Nanobody variants against a bacterial BolA family regulator

The target was a bacterial BolA family transcriptional regulator, and the binder was a nanobody (VHH) of 116 residues.

Target sequence: MITLETIQKTIESNLPGSQVQVVDLTGTGDHIEVTVVSKDFEGKSPLERHRMIYNMFGADVGGAIHALSIKARTPDAKTP

Starting nanobody: QLQLVESGGGLVQAGGSMRLSCAASGTSDIMLTGWHRQAPGKQRELVAKIFDGFISYDDSVKGRFTISRDNTKNTVYLQMNSLKVEDTAVYYCAARLYFEPLRYYWGQGTQVTVSS

The two are predicted to dock like this:
């Protein structure tokens, strides 16, 4: 069984400086939604962003994490 | 549109080997591919799955079955060795896409019959 804390820490570790929110959509611990804001998504297509996040979880994809919904964004700030 | 076509099933003696193939066409955003099977009177069960390079097997087939993927042909294989009568089932290829995490796409199934 994988915890929400483990999911969050995994993403934060793989994407330093990212902002991560993890939600258990059904209360069963295996239907997860993650919202991730990271500079590392700049220049990446939606498909590439999904692959980046899914690959962090390896064998748990389709197992302990039965369904994973992803919202992947770049930071919304503009630099002066 | 994603389409899955299984091949390779048939009749084999216990202790024998068989290789199933699942060719996918119509998209390149497949997240997960796997093999399921359904024996008469039983529920469909996951046999093996592959996500990128990460592989998982049902305990009943570990050490006997091997799943693999040929990315150049967009084809997934199930090598079945040391077959048992209990392996008799219809084998289905299944795929799931990155943007549709709850949806399964299924092939038509291929019969595997293991005789004693």
């Amino acid at each position: 069984m994988i915890t929400l804390e483990t999911i969050q820490k995994t993403i934060e570790s793989n994407l330093p400086g990212s902002q991560v929110q993890v939600v258990d959509l059904t209360g069963t611990g295996d239907h997860i939604e993650v919202t991730v804001v990271s500079k590392d998504f700049e220049g990446k297509s939606p498909l590439e962003r999904h692959r980046m996040i899914y690959n962090m979880f390896g064998a748990d994809v389709g197992g302990a994490i039965h369904a994973l919904s992803i919202k992947a964004r770049t930071p919304d700030a503009k630099t002066p | 549109q994603l389409q899955l076509v299984e091949s390779g099933g048939g009749l084999v003696q216990a202790g024998g080997s068989m290789r199933l193939s699942c060719a996918a066409s119509g998209t390149s955003d497949i997240m997960l591919t796997g093999w399921h099977r359904q024996a008469p009177g039983k529920q469909r069960e996951l046999v093996a799955k592959i996500f990128d390079g990460f592989i998982s097997y049902d305990d009943s087939v570990k050490g006997r079955f091997t799943i693999s993927r040929d990315n150049t042909k967009n084809t997934v294989y199930l090598q079945m060795n040391s077959l048992k009568v209990e392996d008799t089932a219809v084998y289905y290829c299944a795929a799931r896409l990155y943007f549709e995490p709850l949806r399964y796409y299924w092939g038509q199934g291929t019969q595997v019959t293991v005789s004693s």

The target site ran from a helix (Pro46 to Asn55) through a glycine-rich loop (Gly58 to His66) into a strand beginning at Ala67. Facing it were the nanobody's binding loops, CDR1, CDR2 and CDR3. Numbering is sequential along each chain and follows no antibody scheme.

Structures and outcomes alike were inferred by computer prediction rather than measured. Each mutant was built on, and compared with, the current lead, which at first was the starting nanobody.

1. F51Y+F99S changed two binder phenylalanines: Phe51 in CDR2, which lay against target Tyr54, Asn55, Gly58 and Val61, and Phe99 in CDR3, which covered target Pro46, Leu47 and His50. With these mutations, predicted binding weakened. No reliable pose emerged, but both made the interface more polar and may have cost hydrophobic packing.

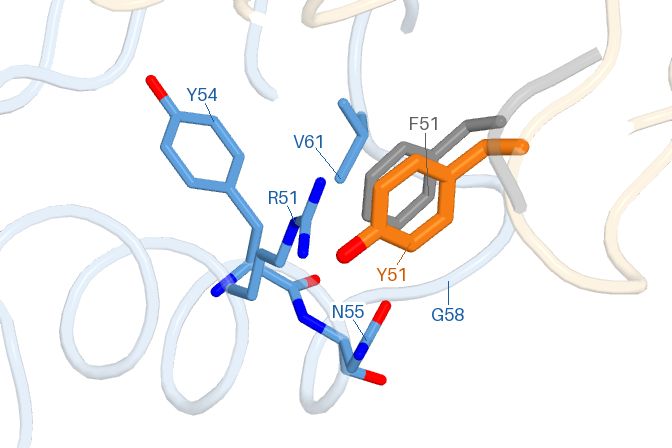
F51Y overlaid on the lead's pose, with the old side chain gray, the new one orange and target residues, including Tyr54 and Val61, blue. Dashes in these pictures mark polar contacts in a single prediction; some don't hold up in repeat predictions, and the text doesn't count them.

2. F51N+Y98F replaced binder Phe51 along with Tyr98, a CDR3 residue resting on Leu47, His50, Arg51 and Tyr54 of the target helix. Upon these changes, the complex was predicted to form less readily. Its geometry was uncertain, and losing either the ring at 51 or the hydroxyl at 98 could have been responsible.

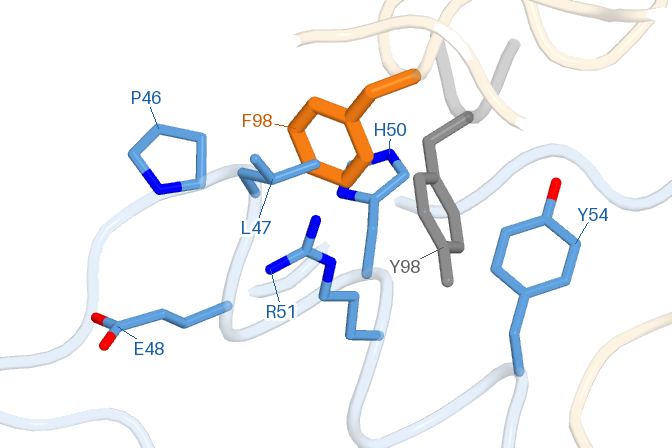
Y98F overlaid on the lead's pose, beside target Leu47, His50, Arg51 and Tyr54.

3. R96G+L102E altered CDR3, where Arg96 hydrogen-bonded to the backbone of target His66 and Leu102 touched target Ala67. When the pair was introduced, modelled binding declined. The nanobody could not be placed with confidence. Glycine cannot supply a side-chain hydrogen bond, and glutamate probably suited the alanine's methyl group poorly.

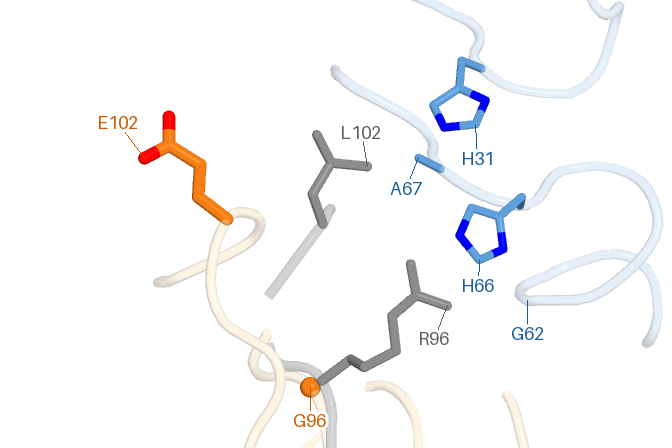
R96G+L102E overlaid on the lead's pose, near target His66 and Ala67.

4. D29T+F54T put threonines in place of CDR1 Asp29, which touched target Leu47, and CDR2 Phe54, which lay over target Gly58 and Ala59. The current lead remained the better predicted binder. The new contacts were unresolved, though a short, branched side chain would probably cover the backbone around a glycine less well than a flat ring.

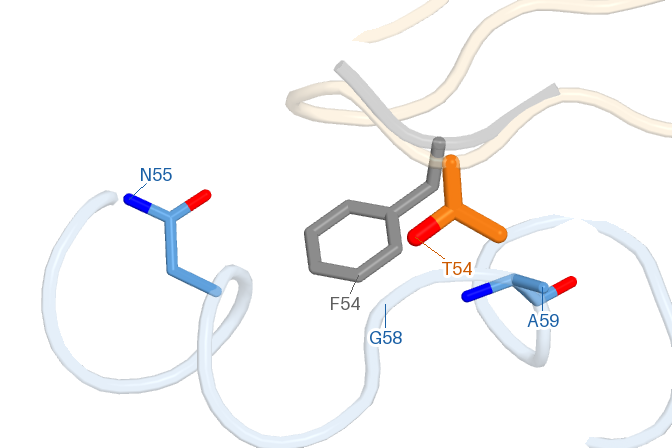
F54T overlaid on the lead's pose, with target Asn55, Gly58 and Ala59.

5. D52G+F54T combined the same Phe54 replacement with a change at binder Asp52, which only grazed target Asn55. This mutant was predicted to lose affinity and had no dependable pose. The shared F54T was a plausible cause, but it was never tested alone, and glycine might also have loosened CDR2.

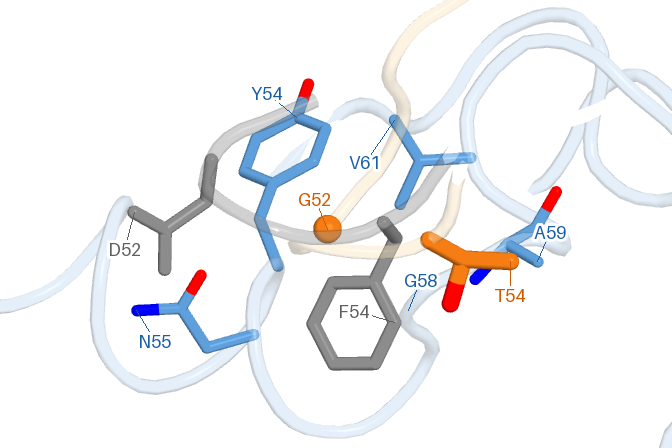
D52G+F54T overlaid on the lead's pose, near target Asn55, Gly58 and Ala59.

6. R96W+F99N exchanged binder Arg96, the partner of the target His66 backbone, and binder Phe99, which sat at the start of the target helix. Computed binding was weaker than the current lead's. No clear arrangement was found. Tryptophan lacks arginine's flexible reach and asparagine offers little nonpolar surface, so either could have hurt.

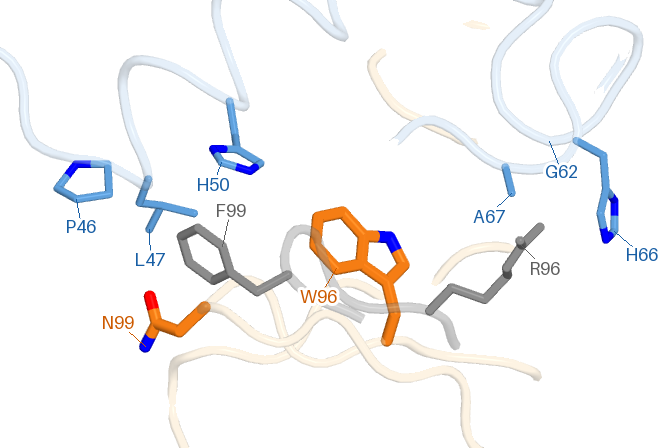
R96W+F99N overlaid on the lead's pose, with target Pro46, Leu47, His50 and His66.

7. M31L changed only Met31 in CDR1, which nestled against target Tyr54 and Val61. With leucine there, predicted binding weakened, and the pose became uncertain. Both residues are hydrophobic, so shape was the likelier issue: branched leucine adapts to its surroundings less easily than methionine.

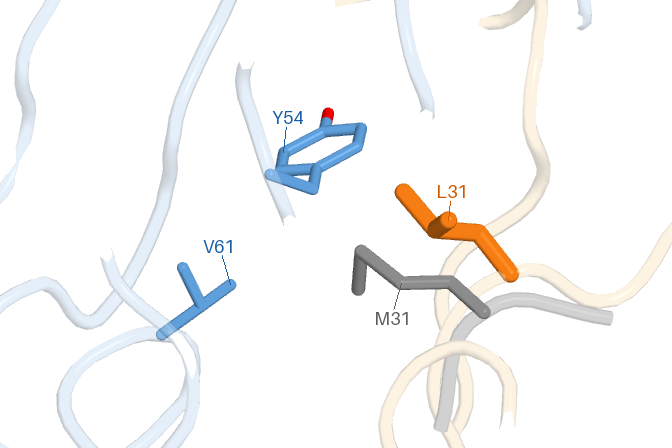
M31L beside target Tyr54 and Val61.

8. Y98N+Y104L replaced two CDR3 tyrosines, Tyr98 on the target helix and Tyr104 in marginal contact with target His66. Upon these substitutions, the complex was expected to form less readily. There was no trustworthy pose to inspect, but asparagine was probably too small to span the helix surface as the ring had.

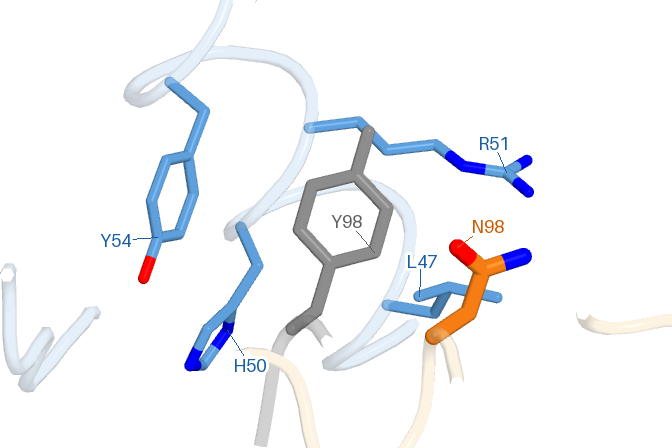
Y98N overlaid on the lead's pose, facing target Leu47, His50, Arg51 and Tyr54.

9. M31L+T33M changed binder Met31, next to target Tyr54 and Val61, together with CDR1 Thr33, which had no consistent target contact. When both were introduced, predicted binding improved greatly, and this mutant became the current lead. Leu31 kept methionine's partners, and binder Tyr104 settled against target His66, while Met33 made no lasting contact. Since M31L alone had fared worse, T33M made the difference in this background, perhaps by adjusting the packing beneath the binding loops.

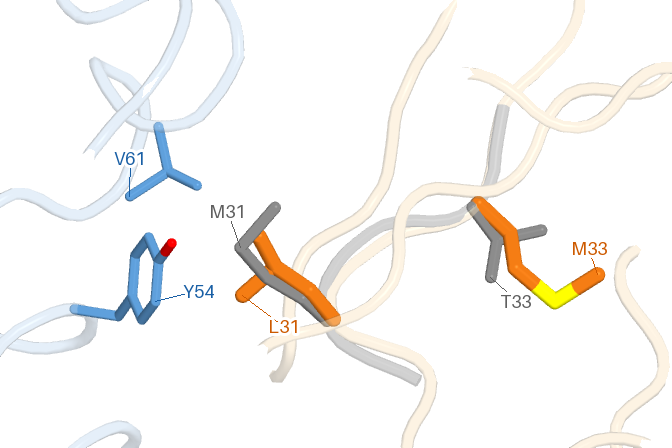
M31L+T33M with target Tyr54 and Val61.

10. R96S+Y98F shortened binder Arg96, still bonded to the target His66 backbone, and took the hydroxyl from binder Tyr98 on the helix. The current lead was by far the better predicted binder. The mutant had no reliable pose. Serine was probably too short to keep the hydrogen bond, although Y98F may have contributed.

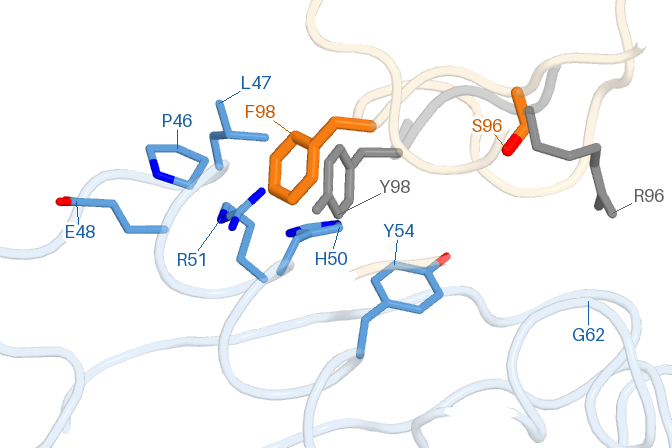
R96S+Y98F overlaid on the lead's pose, near target Leu47, His50, Tyr54 and Gly62.

11. F51H+F54N put polar residues at both CDR2 phenylalanines, which together covered target Tyr54, Asn55, Gly58, Ala59 and Val61. The mutant was predicted to lose much of its affinity. Its placement was uncertain, but the result suggested that this junction of helix and loop preferred nonpolar cover.

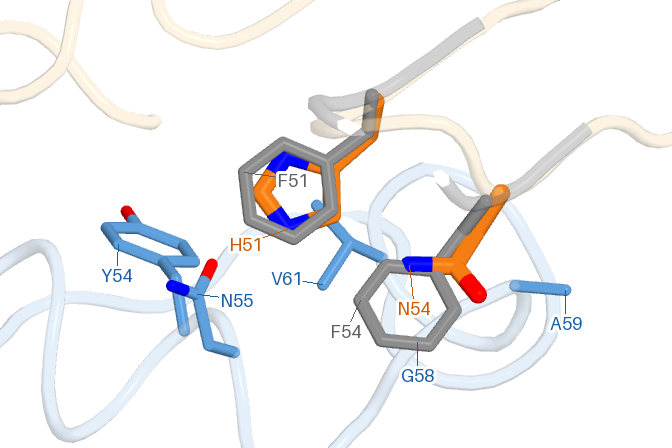
F51H+F54N with target Tyr54, Asn55, Gly58, Ala59 and Val61.

12. P101Y+Y104D altered CDR3 Pro101, which touched target Leu68, and Tyr104, which leaned on target His66. Computed binding was stronger than the current lead's, and both mutations were carried forward. Tyr101 spread across target Leu25, Ala67, Leu68 and Ser69, whereas Asp104 made no stable contact and binder Leu32 lost its contact with target Val61. The ring's broader coverage of the strand probably outweighed those losses, though neither mutation was tested alone.

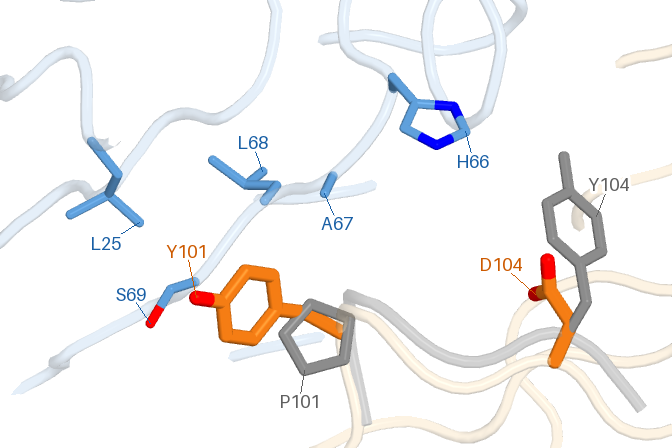
P101Y+Y104D with target Leu25, His66, Ala67, Leu68 and Ser69.

13. F54R+L102Y replaced binder Phe54, over target Gly58 and Ala59, and binder Leu102, which by then only brushed target His31 and Ala67. With this pair, predicted binding weakened sharply. Arg54 hydrogen-bonded to target Asn55 and touched Gly58, but Tyr102 found no steady partner. Binder Tyr101 gained a hydrogen bond to target His50 while leaving Ala67. The new polar bonds apparently did not repay the disturbed packing.

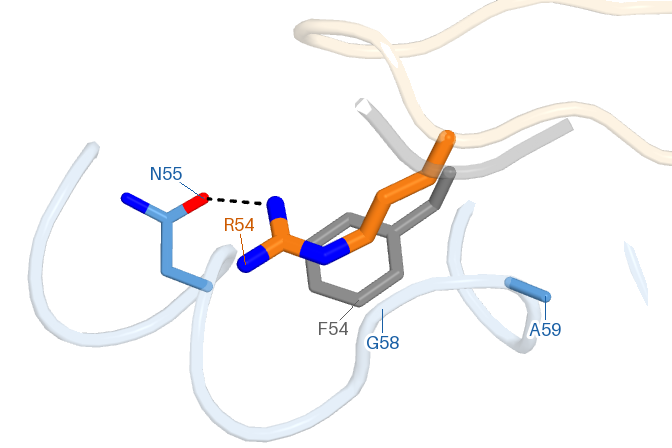
F54R beside target Asn55, Gly58 and Ala59.

14. G53D+F54R paired the same Phe54 replacement with a change at CDR2 Gly53, which had no regular target contact. Upon these mutations, the complex was predicted to form less readily. Arg54 hydrogen-bonded to both the backbone and side chain of target Asn55, while Asp53 stayed unengaged. Stripping water from arginine may have cost more than the bonds returned, or the loop may have needed glycine's flexibility.

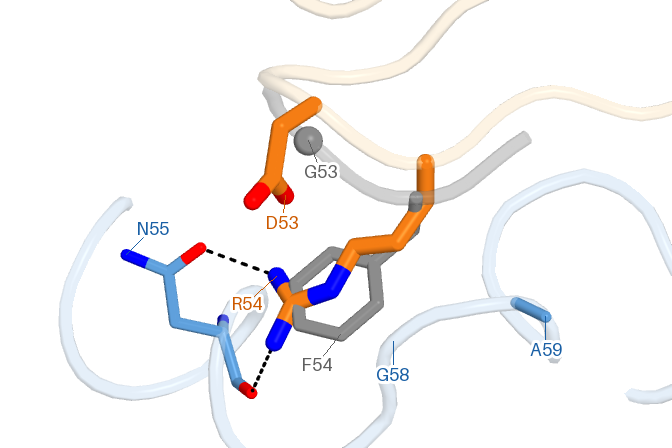
G53D+F54R near target Asn55, Gly58 and Ala59.

15. F51L swapped the binder ring lying against target Tyr54, Asn55, Gly58 and Val61 for an aliphatic side chain. When it was introduced, modelled binding improved, making this mutant the current lead. Leu51 touched only target Val61, which binder Leu31 no longer reached. However, binder Asp52 gained a salt bridge to target Arg51 and a hydrogen bond to target Asn55. The smaller hydrophobe probably let CDR2 settle so that its neighbour could engage the helix.

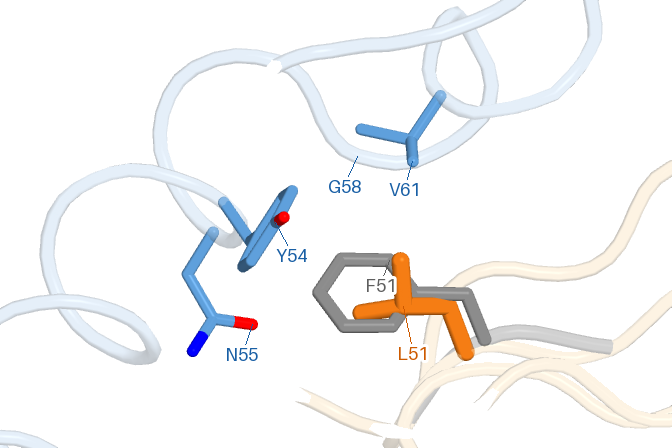
F51L among target Tyr54, Asn55, Gly58 and Val61.

16. F54Y+S56I added a hydroxyl to binder Phe54, now against target Asn55 and Gly58, and enlarged CDR2 Ser56, which skimmed target Ala59. The current lead was predicted to be much the better binder. The new tyrosine kept the ring's contacts and hydrogen-bonded to the target Asn55 backbone, and Ile56 packed against target Ala59. These contacts did not explain the loss.

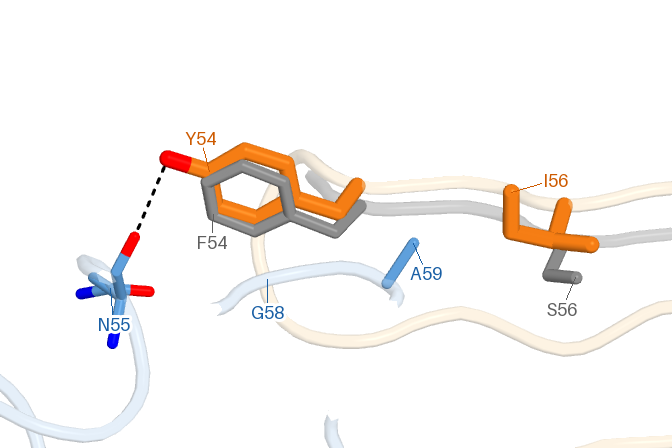
F54Y+S56I with target Asn55, Gly58 and Ala59.

17. L31I moved the side-chain branch of binder Leu31, which rested on target Tyr54. This mutant was expected to lose a great deal of affinity. Ile31 still touched that tyrosine, which also gained packing from binder Leu51 and a hydrogen bond with the binder Tyr98 backbone. The contacts offered no explanation, though branching nearer the backbone may have strained CDR1.

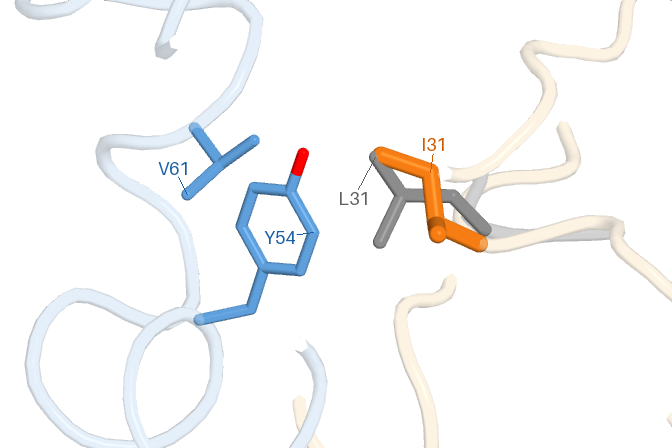
L31I beside target Tyr54 and Val61.

18. L51N replaced binder Leu51, in contact with target Val61, with a polar residue of similar size. Predicted binding was weaker than the current lead's. Asn51 hydrogen-bonded to the target Gly58 backbone but left Val61, which binder Leu32 now touched. Smaller size therefore seemed useful at this position only if the side chain stayed nonpolar.

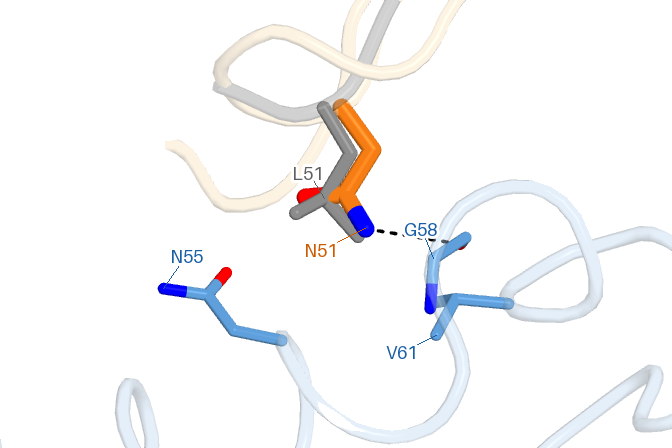
L51N with target Asn55, Gly58 and Val61.

The best design overall was mutant 15, carrying M31L+T33M+F51L+P101Y+Y104D. Its interface was modelled with confidence, and its predicted binding was far better than that of the starting nanobody.

Final sequence: QLQLVESGGGLVQAGGSMRLSCAASGTSDILLMGWHRQAPGKQRELVAKILDGFISYDDSVKGRFTISRDNTKNTVYLQMNSLKVEDTAVYYCAARLYFEYLRDYWGQGTQVTVSS

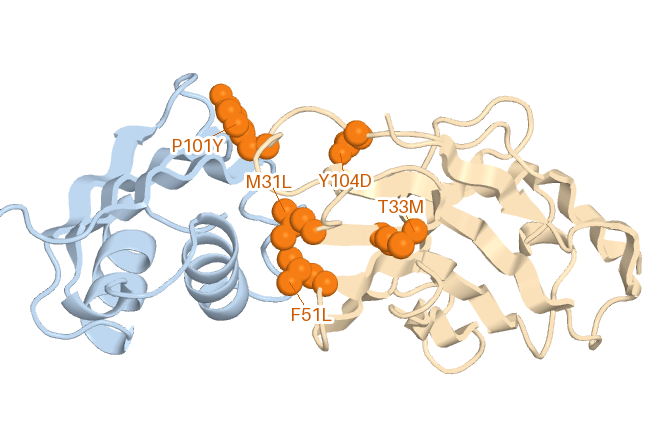
The final complex, with the target pale blue, the binder pale orange and side chains that differ from the start as orange spheres.

For this target, the predictions favored aromatic side chains in CDR3: Tyr98 and Phe99 along the target helix, and Tyr101 across the strand, with Leu102 beside target Ala67. The best design also held the backbone of the target loop through the long hydrogen-bond donors Arg96 and Lys49. The evidence for those CDR3 positions came from paired mutations, and binder Lys49 was never varied.

In CDR2, the predictions favored a medium-sized hydrophobe at 51 against target Val61, an aspartate at 52 within reach of target Arg51 and Asn55, and phenylalanine at 54 over target Gly58. In CDR1, they favored Leu31 against target Tyr54, provided Met33 accompanied it. They argued against isoleucine at binder position 31, polar replacements at 51 or 54, and combinations that removed Arg96, Tyr98 or Phe99. An added hydrogen bond was a poor guide by itself, since several mutants gained one and were still predicted to bind more weakly.